The binder covers a mixed surface on bacterial SsrA-binding protein: strands bearing aromatic and greasy side chains, bordered by charged loops and a helix. It is a 67-residue minibinder that meets this surface with two helices. Every structure and binding outcome here is computed rather than measured.

Target sequence: MSKEGINIVNRRARFEYELIDEYTAGIKLQGTEIKSIRNGKASLGEAYGMFILDELWIRDMHIAEYKYGSYANHEPKRPRKLLLNRHELKKIQKRLAEKGLTVVPTRLFIDDNGRAKLGIAVGRGKKKFDKRESIKRREDNRKMDRAMKR

Starting binder: SEEEREFREALRQFLSYMANEIEQYFANRGGEYDPDNPEDRAIKARMVAKKFRSFFRFLREVKEAAQ

Predicted complex (target, then binder):
């Protein structure tokens, strides 16, 4: 992975989802959106992908209006079509036929050619049982600490 | 119909996402949704309403963009 100066990471993705498959998608952006991304002004935490008419769209991805964009600026949460080859699209769409799977963005970055790319993953929301084990482990440690002090 | 099938598939995807997000919200607060707690019911209802409004806006905008 080349260092292009901008790599906006979706920190919620690995915390909230078990990520199964990962892909890199192209994304067609307006000039004001590219400028905002280069300033790091994008948010991925509420975004997810959805197939409409066999195309993969990202919804609720926020790219802030560009400071100097005037009335020709973009809508921050407009739908954005993801660019993937047909094999990848079919593979993802087949995966989404499984219950409980969703497409989430993992990162938004600029590649070696200066183009905006969106890392995405097929994932399943983590169950509270998985988080419960972490909480239980912490509670067990506290009980042991109290017992030792007595 | 084709339009009905498209809507059902989009709805299926949305409902899966919404269910996960609601579950994660309550789990991140160290608990789980309590249907006997009126505050939990109100929170869930607001989340559902907001997410449905966003979903229908998204569908409209995609159809406009695809034209």
């Amino acid at each position: 992975m080349s260092k292009e100066g901008i790599n906006i990471v979706n920190r919620r993705a690995r915390f909230e989802y078990e990520l199964i498959d990962e892909y890199t998608a192209g994304i067609k952006l307006q000039g004001t959106e590219i400028k905002s991304i280069r300033n790091g002004k994008a948010s991925l935490g509420e975004a997810y992908g959805m197939f409409i008419l066999d195309e993969l769209w990202i919804r609720d991805m926020h790219i802030a209006e560009y400071k100097y964009g005037s009335y020709a600026n973009h809508e921050p949460k407009r739908p954005r079509k993801l660019l993937l080859n047909r094999h990848e699209l079919k593979k993802i769409q087949k995966r989404l036929a499984e219950k409980g799977l969703t497409v989430v963005p993992t990162r938004l970055f600029i590649d070696d050619n200066g183009r905006a790319k969106l890392g995405i993953a097929v994932g399943r929301g983590k169950k509270k049982f998985d988080k419960r084990e972490s909480i239980k482990r912490r509670e067990d440690n506290r009980k042991m600490d109290r017992a030792m002090k007595r | 119909s084709e339009e009905e099938r498209e809507f059902r598939e989009a709805l299926r995807q949305f409902l899966s996402y919404m269910a996960n997000e609601i579950e994660q919200y309550f789990a991140n607060r160290g608990g789980e949704y309590d249907p006997d707690n009126p505050e939990d019911r109100a929170i869930k209802a607001r989340m559902v309403a907001k997410k449905f409004r966003s979903f229908f806006r998204f569908l409209r905008e995609v159809k406009e963009a695809a034209q």

Each variant is compared with the parent sequence, the best design so far. Residues belong to the binder unless marked as the target's.

## Position 10

Does Ala10 to Leu qualify as an improvement?

Result: No, predicted binding drops. Ala10, on the first helix, grazes target Met50 and Ile52. Leucine yields no reliable pose, perhaps for lack of room.

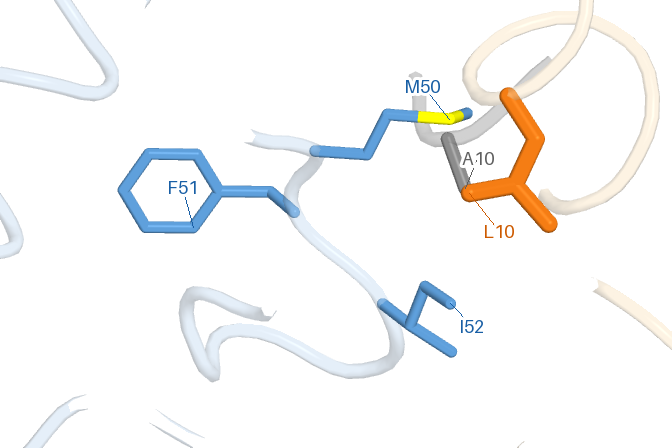
Ala10 to Leu (old side chain gray, new orange) beside target Met50, Phe51 and Ile52 (blue). These views use one predicted model apiece and draw its polar contacts as dashes; the text goes by what most predictions agree on, which may be fewer bonds.

## Position 20

Would Asn20 to Thr make a stronger or weaker candidate?

Result: Neither; they are predicted to be equivalent. Threonine settles against target Tyr17, which asparagine only brushes. The pose shifts and links to target Lys128 and Lys131 disappear, possibly cancelling the gain.

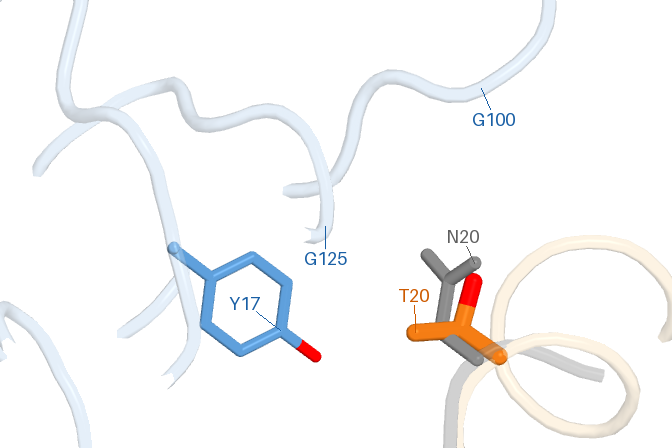
Asn20 to Thr beside target Tyr17, Gly100 and Gly125.

## Position 51

Does Lys51 to Met bind more poorly than the parent sequence?

Result: No, modelled binding is comparable. This second-helix lysine only skims target Arg59, and methionine finds no lasting partner.

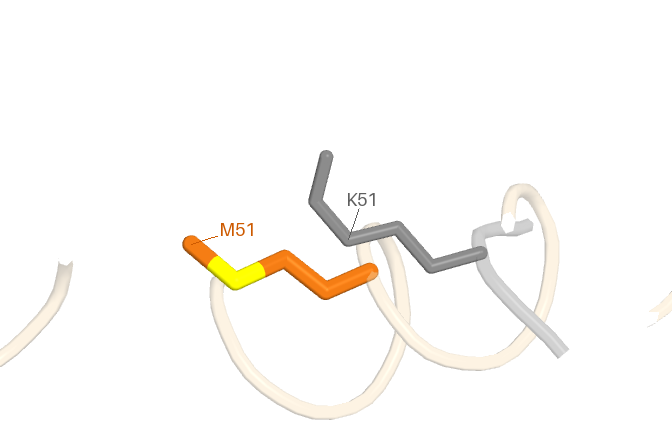
Lys51 to Met, with no target residue close enough to draw.

## Position 6

How does Glu6 to Trp affect complex formation?

Result: It is predicted to change little. Tryptophan extends the contact from target Leu53 to Ile52, but two hydrogen bonds vanish elsewhere.

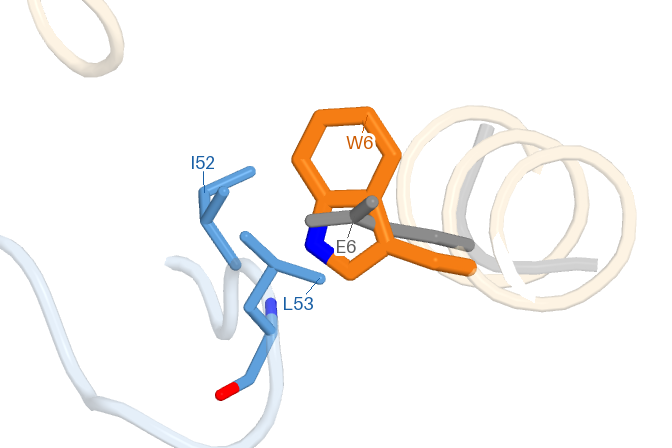
Glu6 to Trp beside target Ile52 and Leu53.

## Position 17

Does Tyr17 to His outperform the parent sequence?

Result: Yes, by a large predicted margin, and the swap is kept. Midway along the first helix, histidine preserves the packing against target Tyr48 and adds a hydrogen bond to target Thr102. The smaller ring's fit seems to outweigh the salt bridges lost by Glu21 and Glu32.

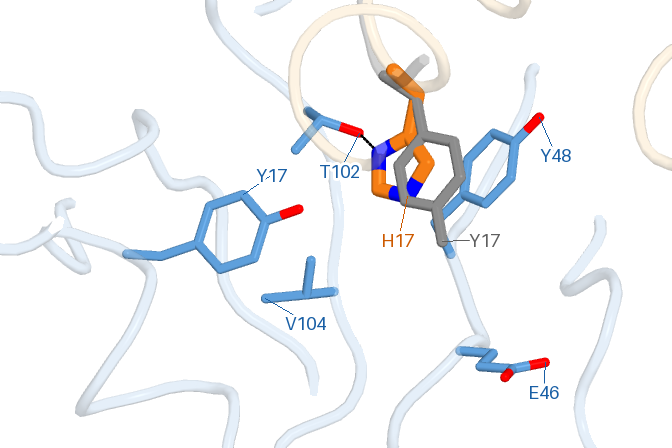
Tyr17 to His beside target Tyr48, Thr102 and Val104.

## Position 14

Which binds more tightly, Phe14 to Ser or the parent sequence?

Result: The parent sequence, in the prediction. Serine hydrogen-bonds to target Tyr48 and Arg59, which phenylalanine hardly reaches, while Phe58 loses target Trp57. The ring may matter for supporting the binder's own fold.

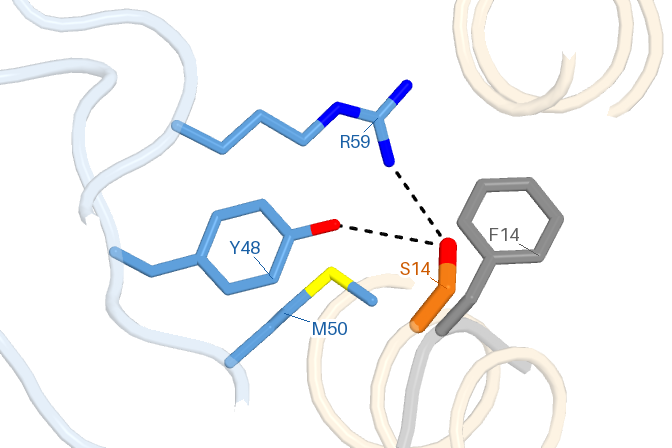
Phe14 to Ser beside target Tyr48, Met50 and Arg59.

## Position 10 again

Does Ala10 to Gly earn a place?

Result: No, computed binding falls. Both residues graze target Met50 and Ile52, so contacts don't explain it. Alanine may steady the helix better than glycine while avoiding leucine's bulk.

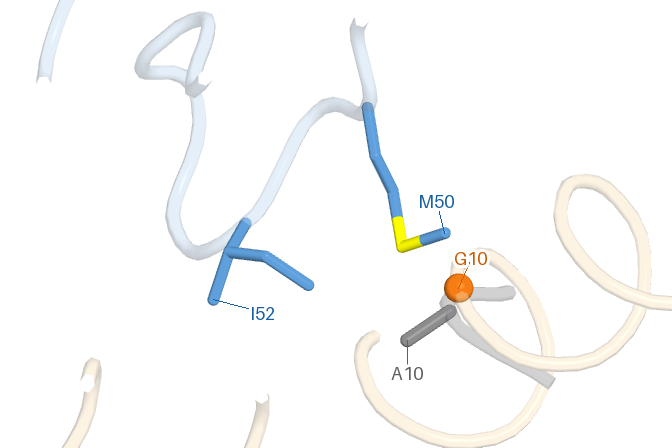
Ala10 to Gly beside target Met50 and Ile52.

## Positions 9, 24 and 28

Do Glu9 to Gln, Gln24 to Ile and Asn28 to Arg make a stronger or weaker candidate?

Result: Stronger, as modelled, and all three carry forward. In a shifted pose, position 24 trades a hydrogen bond to the target's Glu16 backbone for wider packing across target Tyr17, Gly125 and Phe129. Arg28 forms a salt bridge with target Glu16, which asparagine merely brushes, and a hydrogen bond to target Asn141. Position 9 stays unengaged. No single swap can take the credit.

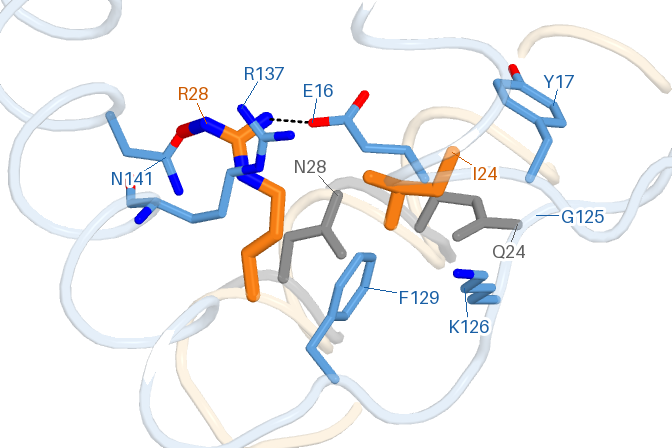
Gln24 to Ile and Asn28 to Arg near target Glu16, Tyr17 and Phe129, with the old binder overlaid on the new pose.

## Positions 6, 54 and 62

Do Glu6 to Lys, Ser54 to Ala and Val62 to Leu weaken binding?

Result: Yes, predicted binding falls sharply. Lys6 loses target Ile52 and a hydrogen bond to the target's Leu53 backbone. Lacking serine's hydroxyl, Ala54 holds target Arg59 through its backbone alone. Leu62 keeps valine's partners, and the blame cannot be divided.

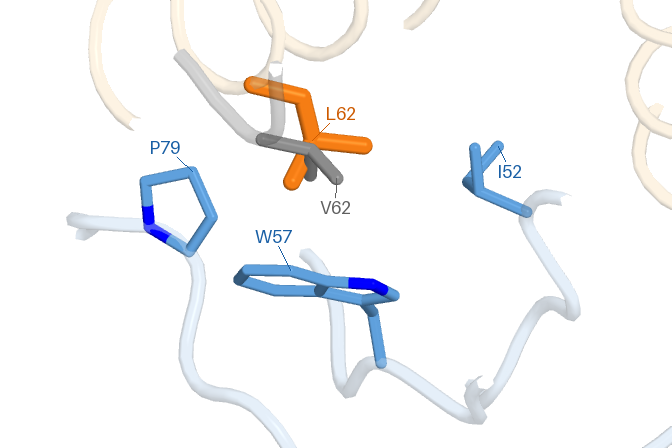
Val62 to Leu beside target Ile52, Trp57 and Pro79.

## Positions 13, 21 and 24

What do Gln13 to Met, Glu21 to Ile and Ile24 to Met do to complex formation?

Result: It is predicted to be strongly disfavoured. Met13 gains target Leu96 but forfeits a hydrogen bond to the target's Phe51 backbone. Ile21 cannot reproduce glutamate's bonds to target Arg12 and Tyr17, and Met24 loses target Phe129. Removing polar anchors plausibly contributes.

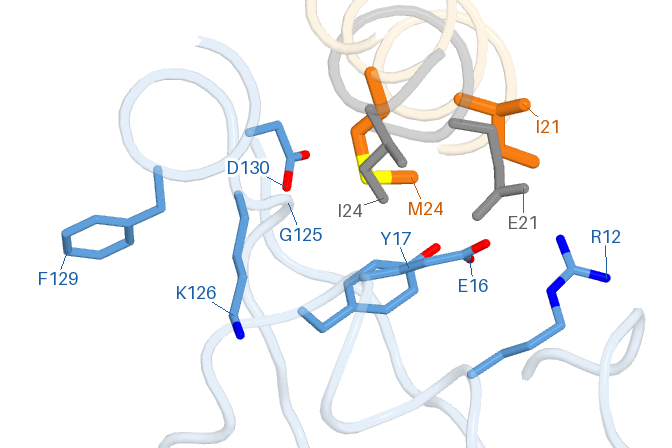
Ile24 to Met and Glu21 to Ile near target Arg12, Tyr17 and Phe129.

## Position 23

Does Glu23 to Ile beat the parent sequence?

Result: Yes, it is predicted to, and it is kept. Both side chains lie against target Lys127, whose hydrocarbon stem can suit a greasy neighbour. His17 and Asn20 also gain packing against target Thr102, so the benefit may be indirect.

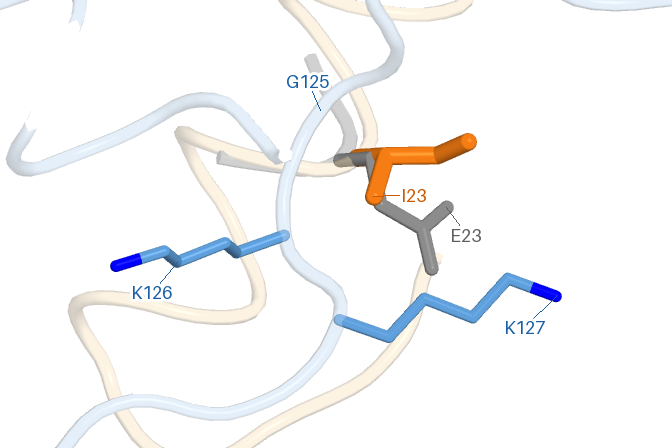
Glu23 to Ile beside target Gly125, Lys126 and Lys127.

## Position 66

Which holds the target more tightly, Ala66 to Met or the parent sequence?

Result: Neither; computed binding is similar. At the second helix's tip, alanine skims target Trp57, while methionine rests on target Leu53, Glu55 and Trp57. Contacts lost at Ser16 and His17 may offset this.

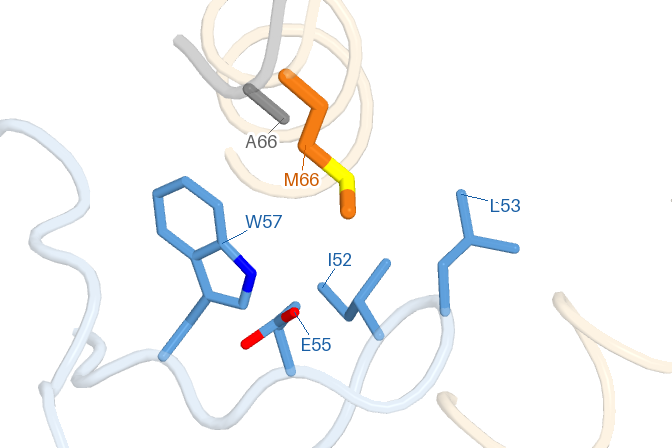
Ala66 to Met beside target Leu53, Glu55 and Trp57.

## Position 17 again

Does His17 to Asn qualify as an improvement?

Result: No, predicted binding declines. Asparagine still meets target Tyr48 but loses both packing and hydrogen bonding with target Thr102. Tyrosine also lacks that bond, suggesting histidine has the geometry for it.

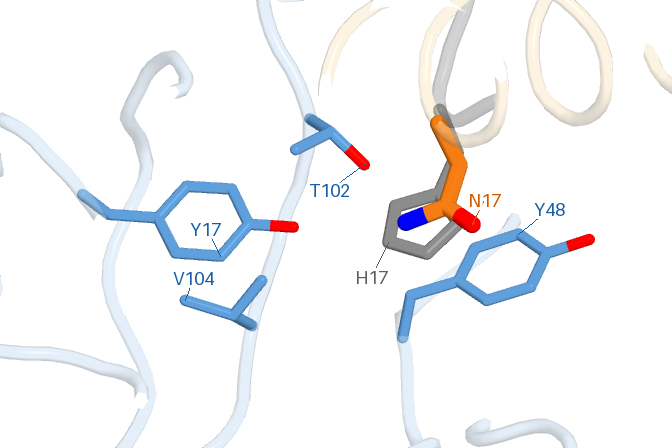
His17 to Asn beside target Tyr48, Thr102 and Val104.

## Position 55

Is Phe55 to Asp a stronger or weaker candidate?

Result: Weaker, as modelled. Phenylalanine covers target Met50 and Arg59. Aspartate instead makes a hydrogen bond to target Tyr48 and a salt bridge with target Arg59, which loses its bonds to the binder's Lys51 and Ser54. The charge pair apparently cannot repay those losses.

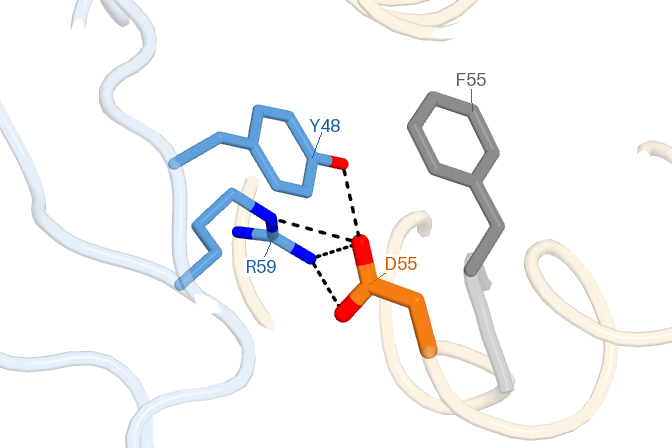
Phe55 to Asp near target Tyr48 and Arg59, with the old binder overlaid on the new pose.

## Positions 24, 28 and 54

Is binding poorer with Ile24 to Leu, Arg28 to Trp and Ser54 to Asp?

Result: Yes, far poorer in the prediction. Leu24 exchanges target Gly125 for Phe129. Trp28 spreads widely but surrenders the salt bridge to target Glu16, while Asp54 gains one with target Arg59. Ser16, Asn20 and Ala27 lose existing contacts, but no single cause stands out.

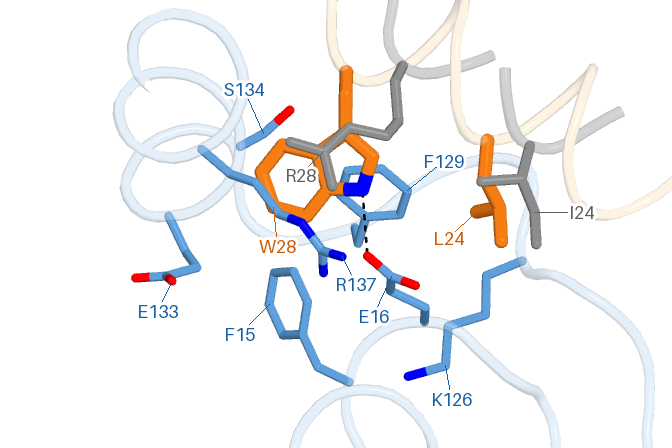
Arg28 to Trp and Ile24 to Leu near target Phe15, Glu16 and Phe129.

## Positions 10, 16 and 62

How do Ala10 to Pro, Ser16 to Thr and Val62 to Ile affect complex formation?

Result: It is predicted to be disfavoured. Proline reaches target Ile52 but may distort the first helix. Thr16 touches target Gly100 instead of bonding to the target's Leu101 backbone, and Ile62 loses target Pro79. Any of these could contribute.

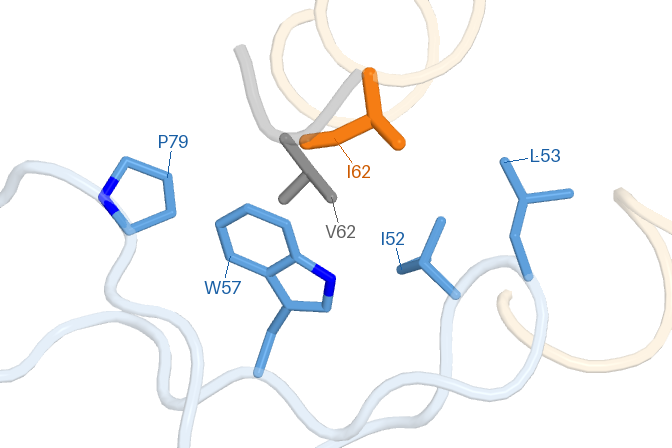
Val62 to Ile beside target Ile52, Trp57 and Pro79.

## Positions 20, 21 and 27

Do Asn20 to Tyr, Glu21 to Asp and Ala27 to Asp together outperform the parent sequence?

Result: No, predicted binding is much weaker. Tyr20 finds different target backbone partners, and the shorter Asp21 loses the bonds to target Arg12 and Tyr17. Asp27 pairs with target Lys127 but leaves target Phe129. The pose shifts and His17 loses its bond to target Thr102, a likely cost.

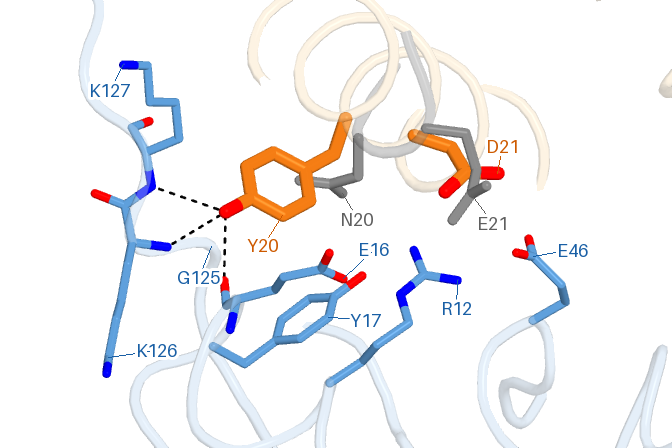
Asn20 to Tyr and Glu21 to Asp near target Arg12, Tyr17 and Lys127, with the old binder overlaid on the new pose.

## What this target wants

The best design combines Glu9 to Gln, Tyr17 to His, Glu23 to Ile, Gln24 to Ile and Asn28 to Arg. It is predicted to bind far better than the start, with a confidently modelled interface.

Final binder: SEEEREFRQALRQFLSHMANEIIIYFARRGGEYDPDNPEDRAIKARMVAKKFRSFFRFLREVKEAAQ

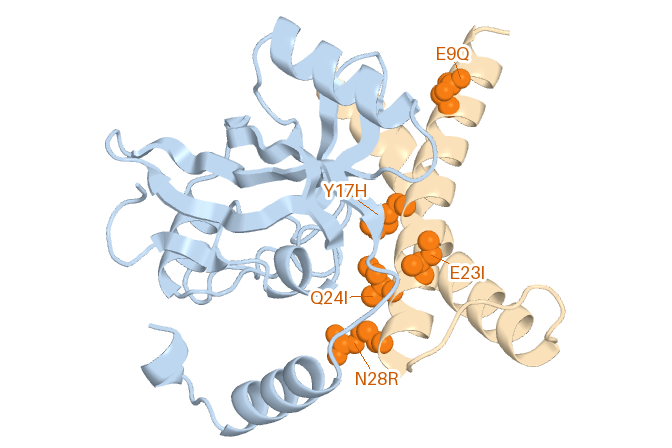
The final complex, with the target pale blue, the binder pale orange and changed side chains as orange spheres.

On the first helix, the predictions most clearly favour histidine at 17, linking target Tyr48 and Thr102, and isoleucine at 23, against target Lys127. Ile24 and Arg28 suit the patch around target Glu16, though their evidence comes from combined swaps. The same caveat applies to Gln13, Ser16 and Asn20, which hydrogen-bond to the target's backbone, and Glu21, which reaches target Arg12.

On the second helix, the favoured design places Phe55 over target Met50, Phe58 and Val62 against target Ile52 and Pro79, and polar Lys51 and Ser54 around target Arg59.

The predictions discourage replacing Ala10, exchanging Phe14 or Phe55 for small polar residues, and adding contacts at the expense of established polar anchors.